Client: My target is the large ribosomal subunit protein uL24 from Campylobacter jejuni, a protein that helps hold ribosomal RNA in place. The binder is a 76-residue helical minibinder. Here are the two starting sequences.

Target: MAVKLKIKKGDSVKVITGDDKGKTGKVLAVYPKTLKVVVEGCKIAKKAIKPSEKNPNGGFINKEMPMDISNVAKVQE

Starting binder: SEEELEYEIAEEIDEIADEYEDIPGLARLLTRGFDMMWAGEPERAARIFERAARLAERRGYRELARRLRRIARRLR

In silico complex, binder last:
């Protein structure tokens, strides 16, 4: 059986290299032309949010950052 | 909504790269702007997208140039 890995939004993937190696998560976004993928729970970075009309005190959020699509593999469903 | 803006722009940039794959050098500029935006350097990303808009305009893609300038303005 030939296995072809086509990663799409909503797929479950496993991180196969880097600091998050071994984690699994759902694909939140895929950018096939720029070769990036955002995976739930992976590559989390803290970002400061500026005070605004909806969030006047500011604060910070944890946000998944894009990683190279080659760093993940689709998990068998 | 700055997080939502980044996702919206990332999607539009990838769509532009797909729609206009025949314009030489465009995908490279779009990828550079994408990366700078996510790295927290929106002013630099905006300058890259303005550069992409000028490339599009030189090639006769007036609507694309407007789209790219709009993206750059949203980042400033």
């Amino acid at each position: 059986m030939a296995v072809k890995l086509k990663i799409k939004k909503g797929d479950s993937v496993k991180v196969i290299t880097g600091d998050d190696k071994g984690k699994t998560g759902k694909v939140l976004a895929v950018y096939p032309k720029t070769l990036k993928v955002v995976v739930e729970g992976c590559k989390i970075a803290k970002k400061a949010i500026k005070p605004s009309e909806k969030n006047p005190n500011g604060g910070f959020i944890n946000k998944e950052m894009p990683m190279d699509i080659s760093n993940v593999a689709k998990v068998q469903e | 909504s700055e997080e939502e803006l980044e996702y919206e722009i990332a999607e539009e940039i990838d769509e532009i790269a797909d729609e206009y794959e025949d314009i030489p050098g465009l995908a490279r500029l779009l990828t550079r702007g994408f990366d700078m935006m996510w790295a927290g350097e929106p002013e630099r990303a905006a300058r890259i997208f303005e550069r992409a808009a000028r490339l599009a305009e030189r090639r006769g893609y007036r609507e694309l140039a407007r789209r790219l300038r709009r993206i750059a303005r949203r980042l400033r």

What does the site look like?

Consultant: It is a strongly basic patch built from strands and loops. Target lysines 33, 36, 47, 50 and 63 ring a few less polar spots: Ala29, Tyr31, Met65 and Pro66. The starting binder meets it mainly with helices 1 and 2. On helix 1, Glu6 forms salt bridges with target Lys47 and Lys63, Asp18 pairs with Lys33, and Asp14 hydrogen-bonds around Lys33 and Thr34. On helix 2, Phe34 and Trp38 supply aromatic packing. Bear in mind that every structure and every binding outcome we discuss is a computer prediction; none has been measured at the bench, so real binding remains unknown.

Client: Start with helix 1. Tyr7 packs against the target's Ala29. Rate arginine in place of Tyr7 as positive, negative or null for predicted affinity.

Consultant: Null, most likely; the running best stays as it is. Arg7 makes only slight contact with target Tyr31, and the binder's Trp38 loses its packing on target Met65. The tie suggests that the tyrosine's contact with Ala29 contributes little.

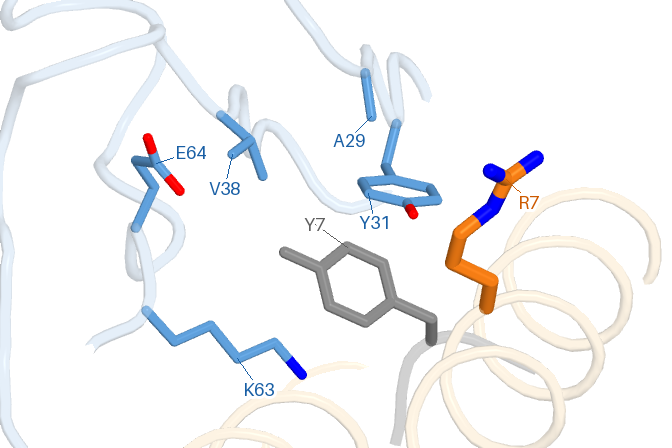
Close-up of arginine (orange) in place of Tyr7 (gray), with target residues including Ala29, Tyr31 and Lys63 in blue. In every panel, a dashed line is a polar contact in that particular model; the description keeps to bonds found in a majority of the models.

Client: Next, three replacements on helix 2: isoleucine in place of Asp35, phenylalanine in place of Trp38 and tyrosine in place of Ala39. Asp35 has a salt bridge with target Lys36, Trp38 packs on target Lys63, Met65 and Pro66, and Ala39 has no lasting contact. Does this variant reduce the binder's predicted affinity?

Consultant: No, it is expected to raise it, and all three replacements carry forward. Ile35 packs on target Pro66, Phe38 on Tyr31 and Pro66, and Tyr39 on Met65, while the backbones of Tyr39 and target Ala48 hydrogen-bond. Binder Glu43 also gains a salt bridge with target Lys50, though Glu6 loses its one with Lys63. The added nonpolar contact probably outweighs the lost charge pairs, but the three changes can't be credited separately.

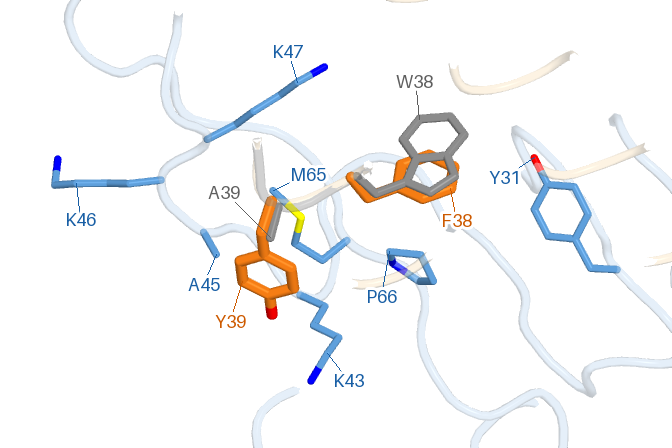
Close-up of phenylalanine in place of Trp38 and tyrosine in place of Ala39, the old binder laid onto the new pose, with target residues including Tyr31, Met65 and Pro66.

Client: Pro42, at the start of helix 3, only grazes the target's Lys50. True or false: the variant with alanine in place of Pro42 is predicted to outperform the running best.

Consultant: True, it is predicted to outperform it, so Ala42 joins the running best. Yet the contacts don't say why: Ala42 grazes Lys50 just as proline does, and the neighboring Glu43 loses its salt bridge with that lysine.

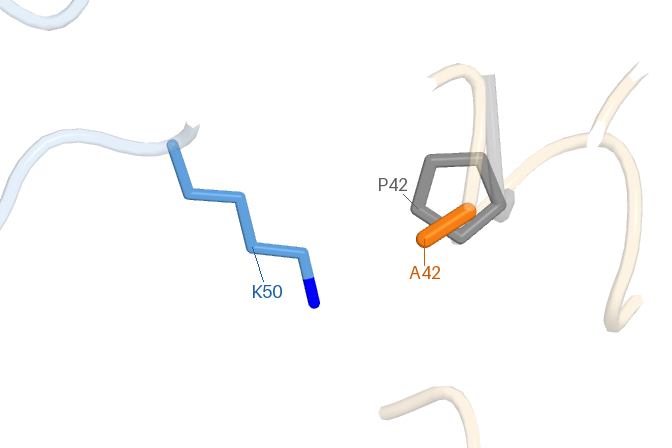
Close-up of alanine in place of Pro42, with target Lys50.

Client: Ala10, on helix 1, packs on target Tyr31. My colleague thinks the variant with tryptophan in place of Ala10 binds more poorly than the running best. Is that the likely result?

Consultant: Yes, your colleague is probably right, and the predicted drop is large. The running best keeps Ala10. The model finds no dependable placement for this variant, so there are no new contacts to read. Tryptophan is far bulkier than alanine, and there is probably no room for it where the helix lies close to Tyr31.

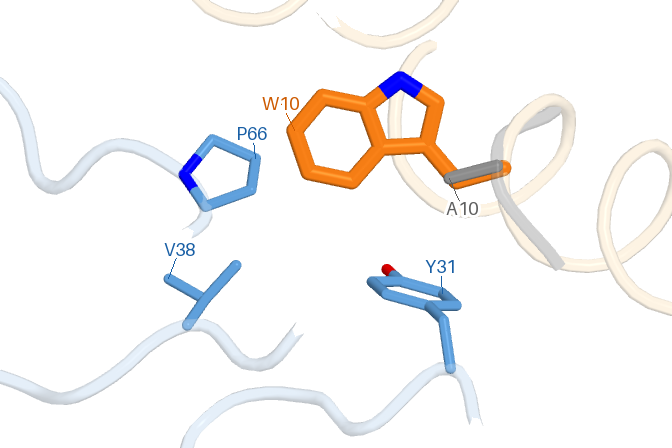
Close-up of tryptophan in place of Ala10, the variant laid onto the earlier design's pose, with target Tyr31, Val38 and Pro66.

Client: Glu6, also on helix 1, holds a salt bridge with target Lys47. Rate tryptophan in place of Glu6 for predicted affinity: positive, negative or null?

Consultant: Negative, most likely, and by a wide margin; Glu6 stays. Trp6 finds no lasting contact on the target. Elsewhere, binder Tyr39 loses both its packing on target Ala45 and its backbone hydrogen bond with Ala48, while Glu3 picks up packing on Lys63. The likely cause is the loss of a negative charge facing a lysine, which an uncharged ring can't replace.

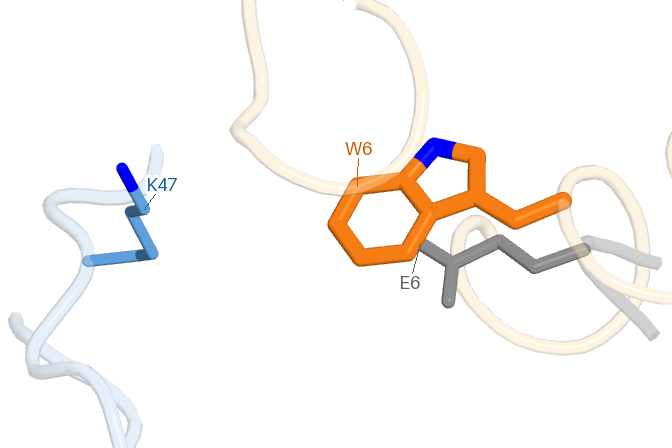
Close-up of tryptophan in place of Glu6, with target Lys47.

Client: Now a pair: serine in place of Asp14 and histidine in place of Phe34. Asp14 packs on target Tyr31 and Lys33, and its side chain hydrogen-bonds to Thr34 and to the backbone of Lys33 and Thr34. Phe34 packs on target Tyr31, Thr34, Lys36 and Pro66. Does the pair reduce predicted affinity?

Consultant: Yes, it is expected to reduce it severely, and neither replacement is kept. The predicted complex is too uncertain to show what Ser14 or His34 would touch. Serine gives up a negative charge beside Lys33, and histidine is more polar than phenylalanine; either could be at fault, and this variant can't separate them.

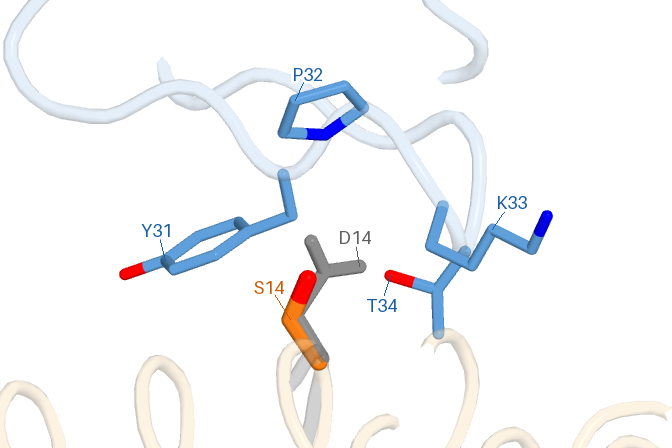
Close-up of serine in place of Asp14, the variant laid onto the earlier design's pose, with target Tyr31, Pro32, Lys33 and Thr34.

Client: Met36, on helix 2, has no lasting contact with the target. True or false: threonine in place of Met36 is predicted to outperform the running best.

Consultant: True, it should outperform it, and Thr36 carries forward. Thr36 doesn't reach the target either, so the interface contacts offer no explanation. Any benefit presumably comes through the binder itself.

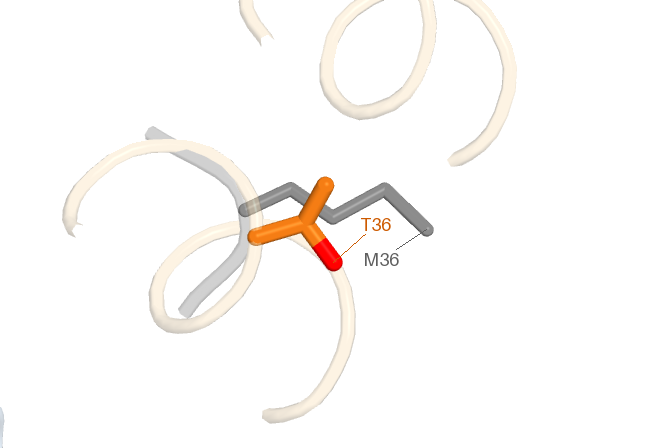
Close-up of threonine in place of Met36, with no target residue near enough to be drawn.

Client: Ile48, on helix 3, is also clear of the target. My colleague expects valine in place of Ile48 to bind more poorly than the running best. Do you agree?

Consultant: Yes, your colleague is probably right: the variant is predicted to be weaker, and Ile48 remains. Val48 makes no target contact, but the backbone of binder Leu75 loses its hydrogen bond to target Lys50. Perhaps the smaller side chain slightly alters how the helices pack.

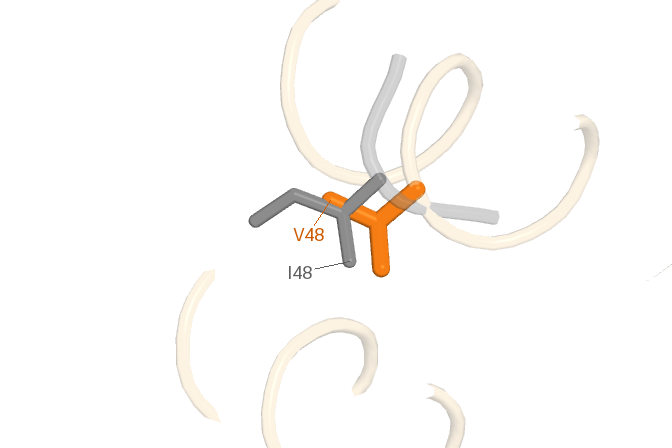
Close-up of valine in place of Ile48, with no target residue near enough to be drawn.

Client: Back to helix 1 with three replacements: aspartate in place of Glu2, threonine in place of Glu3 and glutamine in place of Glu6. Glu2 grazes target Lys50, Glu3 has a salt bridge with Lys63, and Glu6 has one with Lys47. Positive, negative or null for predicted affinity?

Consultant: Negative, most likely, and strongly so; all three glutamates stay. Asp2 has no steady contact, Thr3 only brushes Lys63, and Gln6 hydrogen-bonds to Lys63. Tyr7 gains packing on target Val38, but the backbone hydrogen bonds from Tyr39 to Ala48 and from Leu75 to Lys50 disappear. Two salt bridges to lysines are gone, which probably matters, though the three changes aren't separated.

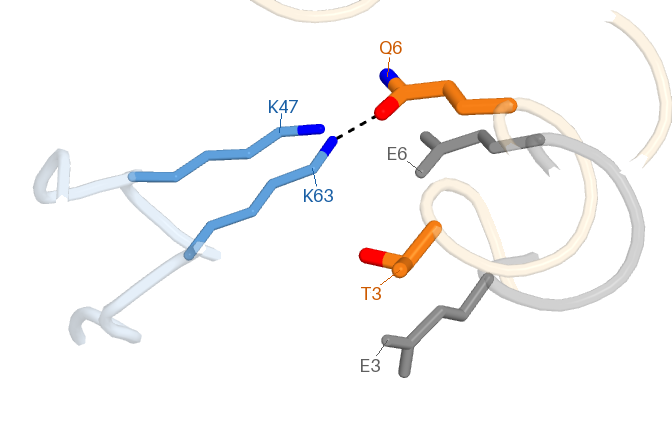
Close-up of glutamine in place of Glu6 and threonine in place of Glu3, with target Lys47 and Lys63.

Client: Thr31, on helix 2, packs on target Thr34 and Lys36. Does isoleucine in place of Thr31 reduce predicted affinity?

Consultant: No, it most likely leaves it as it is, and Thr31 stays in the running best. Ile31 still packs on target Thr34 but no longer on Lys36. This spot apparently tolerates either a polar or a nonpolar side chain of modest size.

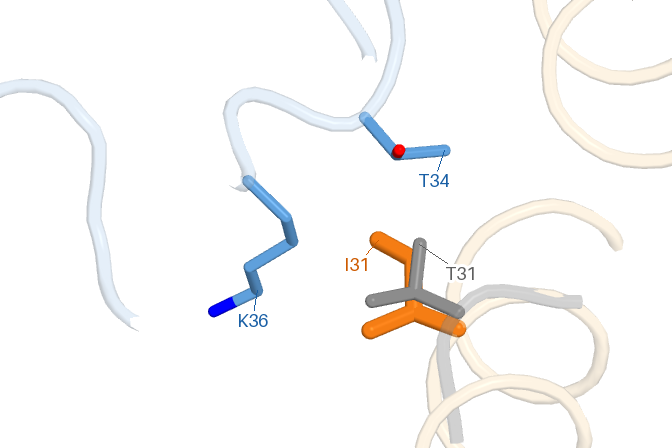
Close-up of isoleucine in place of Thr31, with target Thr34 and Lys36.

Client: Another pair: tyrosine in place of Asp14 and glutamine in place of Ala42. Asp14 still has its packing and hydrogen bonds around target Tyr31, Lys33 and Thr34, and Ala42 sits against Lys50. True or false: this variant is predicted to outperform the running best.

Consultant: False, it is predicted to underperform badly, and both original residues are retained. The model can't place this binder with any certainty, so the new side chains' contacts are unknown. Tyrosine is larger than aspartate and lacks its charge beside Lys33, a plausible problem, but Gln42 may share the blame.

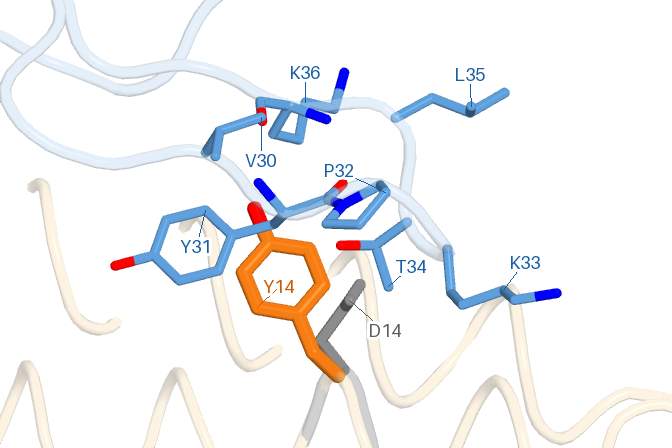
Close-up of tyrosine in place of Asp14, the variant laid onto the earlier design's pose, with target residues including Tyr31, Lys33 and Thr34.

Client: Three more: glutamine in place of Glu6, aspartate in place of Glu11 and leucine in place of Phe38. Glu6 pairs with target Lys47, Glu11 grazes Tyr31, and Phe38 packs on Pro66. My colleague thinks this variant binds more poorly than the running best. Is that likely?

Consultant: Yes, your colleague is probably right, and the predicted loss is large. None of the three is adopted. Again no trustworthy pose emerges. The variant gives up both a charge facing Lys47 and an aromatic ring near Pro66, and either loss could contribute; the result doesn't say how much each matters.

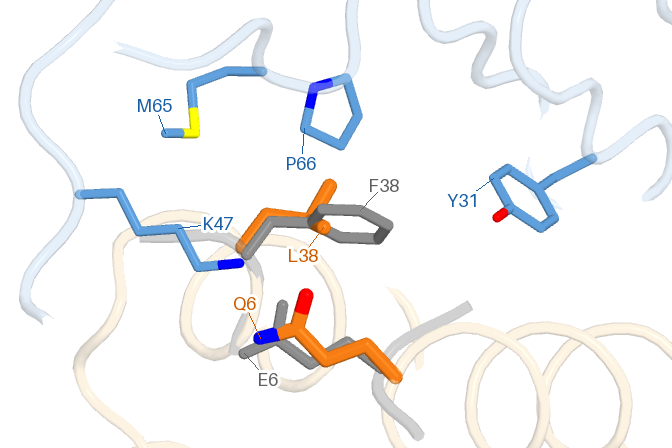
Close-up of leucine in place of Phe38 and glutamine in place of Glu6, the variant laid onto the earlier design's pose, with target Tyr31, Lys47, Met65 and Pro66.

Client: Take Glu2 alone, near the start of helix 1, where it grazes target Lys50. Rate alanine in place of Glu2 for predicted affinity.

Consultant: Null, most likely, so the running best keeps Glu2. Ala2 has no steady contact with the target. The glutamate's touch on Lys50 was slight to begin with, so little seems to be lost.

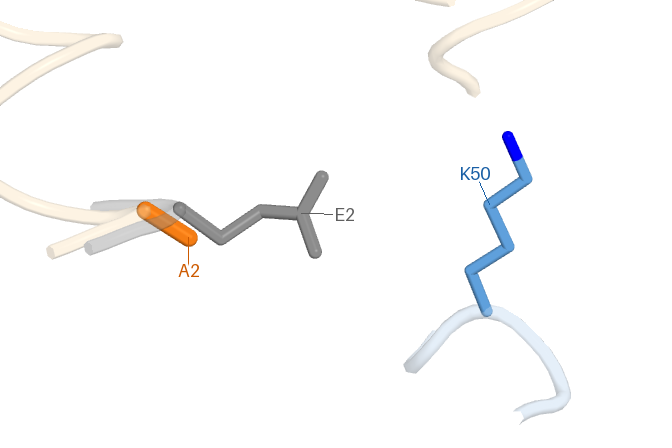
Close-up of alanine in place of Glu2, with target Lys50.

Client: Now aspartate in place of Glu2, arginine in place of Glu3 and arginine in place of Leu75 on helix 4. Glu2 grazes target Lys50, Glu3 has its salt bridge with Lys63, and the backbone of Leu75 hydrogen-bonds to Lys50. Does this variant reduce predicted affinity?

Consultant: Yes, it is expected to reduce it, and the running best is unchanged. Arg3 turns to target Glu64 for a salt bridge, while Asp2 and Arg75 hold nothing steadily. Glu6 gains a salt bridge with Lys63, but Tyr7 loses its packing on Ala29. Adding two positive charges beside a lysine-rich surface is probably unfavorable, though the effect can't be assigned to one change.

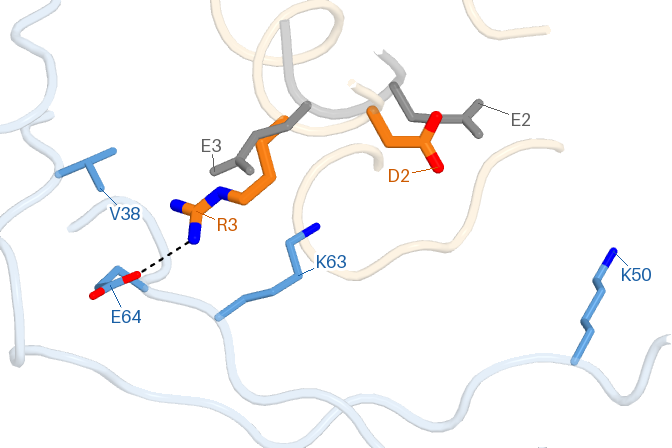
Close-up of arginine in place of Glu3 and aspartate in place of Glu2, with target Val38, Lys50, Lys63 and Glu64.

Client: A pair across two helices: aspartate in place of Glu11 and methionine in place of Phe34. Glu11 grazes target Tyr31, and Phe34 packs on Tyr31, Thr34, Lys36 and Pro66. True or false: this variant is predicted to outperform the running best.

Consultant: True, it is predicted to outperform it, and both replacements carry forward. Asp11 still only grazes Tyr31. Met34 keeps the packing on Tyr31 and Lys36 but not on Thr34 or Pro66, and Ile35 loses its contact with Lys36. Fewer contacts alongside a better prediction means the contacts don't explain the gain, and the two changes remain unseparated.

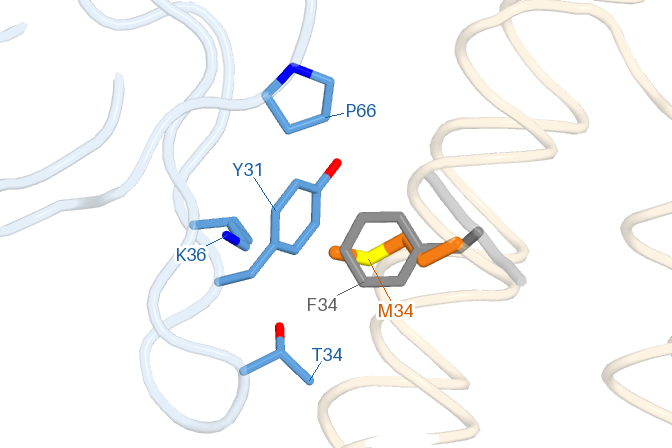
Close-up of methionine in place of Phe34, with target Tyr31, Thr34, Lys36 and Pro66.

Client: Ala72, on helix 4, has no lasting target contact. My colleague thinks valine in place of Ala72 binds more poorly than the running best. Is that likely?

Consultant: No, binding is predicted to be comparable, and Ala72 stays. Val72 doesn't meet the target either, which fits a position with little direct say in binding.

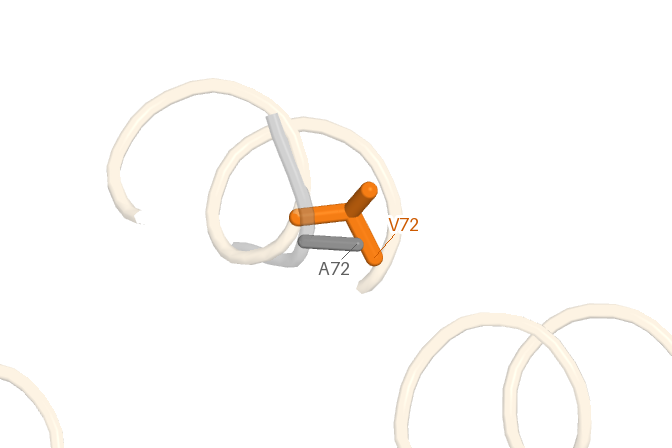
Close-up of valine in place of Ala72, with no target residue near enough to be drawn.

Client: Three together: glutamate in place of Asp14, proline in place of Asp18 and valine in place of Ala42. Asp14 has its hydrogen bonds and packing around target Lys33, Asp18 packs on and forms a salt bridge with Lys33, and Ala42 grazes Lys50. Positive, negative or null for predicted affinity?

Consultant: Negative, most likely, so none is kept. Glu14 retains every contact of Asp14 and adds packing on target Pro32. Pro18 still packs on Lys33 but has no salt bridge, and Val42 packs on Lys50. Met34 and Phe38 both lose Tyr31, and Tyr39 loses Ala45. Proline, which lacks a charge and tends to disrupt helices, is a reasonable suspect, but not an isolated one.

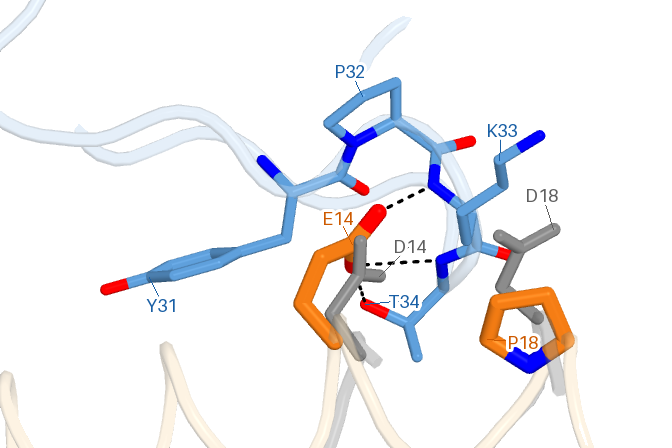
Close-up of glutamate in place of Asp14 and proline in place of Asp18, with target Tyr31, Pro32, Lys33 and Thr34.

Client: Gly40, in the loop after helix 2, grazes target Lys47 and Ala48. Does aspartate in place of Gly40 reduce predicted affinity?

Consultant: Yes, it is expected to reduce it sharply, and Gly40 stays. Asp40 does pack on Lys47 and form a salt bridge with Lys63. Meanwhile Glu3 loses its bridge to Lys63, Glu6 trades Lys47 for Lys63, and Phe38 loses Tyr31, although Ile35 gains packing on Lys36 and Pro66. The loop may need glycine's flexibility, and a new charge pair doesn't make up for it.

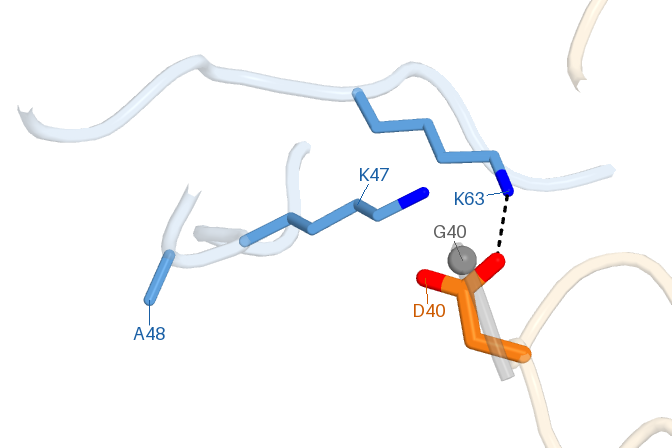
Close-up of aspartate in place of Gly40, with target Lys47, Ala48 and Lys63.

Client: Which design comes out on top?

Consultant: The running best as it now stands, with Asp11, Met34, Ile35, Thr36, Phe38, Tyr39 and Ala42. It is predicted to bind far more strongly than the starting design.

Best binder: SEEELEYEIADEIDEIADEYEDIPGLARLLTRGMITMFYGEAERAARIFERAARLAERRGYRELARRLRRIARRLR

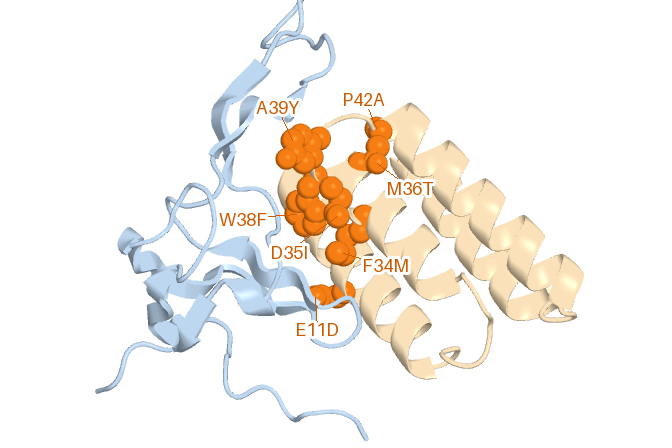
The whole final complex, target in pale blue and binder in pale orange, with side chains that differ from the start as orange spheres.

Client: So what does this target want from a binder?

Consultant: The predictions favor acids on helix 1 facing the lysines. Glu6 has the clearest support: tryptophan alone costs a great deal, and glutamine appears only in groups that fare far worse. Glu3, Asp14 and Asp18 also look worth keeping, though they are replaced only alongside other residues, and glutamate at 14 preserves the contacts.

Near target Tyr31, position 10 favors a small side chain such as alanine, not tryptophan. On helix 2, the predictions favor nonpolar side chains at 34 and 38 and tyrosine at 39, with methionine at 34 and phenylalanine at 38 in the best design. These all arrive in groups, so their individual shares are uncertain.

Gly40 is best left alone, and alanine suits position 42 better than proline. Away from the interface, threonine at 36 helps and Ile48 should not be trimmed to valine. Positions 2, 7, 31 and 72 each tolerate the one single replacement tried there.

What to avoid, then, is stripping acids that face lysines, forcing bulk against Tyr31, and assuming that an extra salt bridge must help: aspartate at position 40 gains one and is still predicted to bind far worse.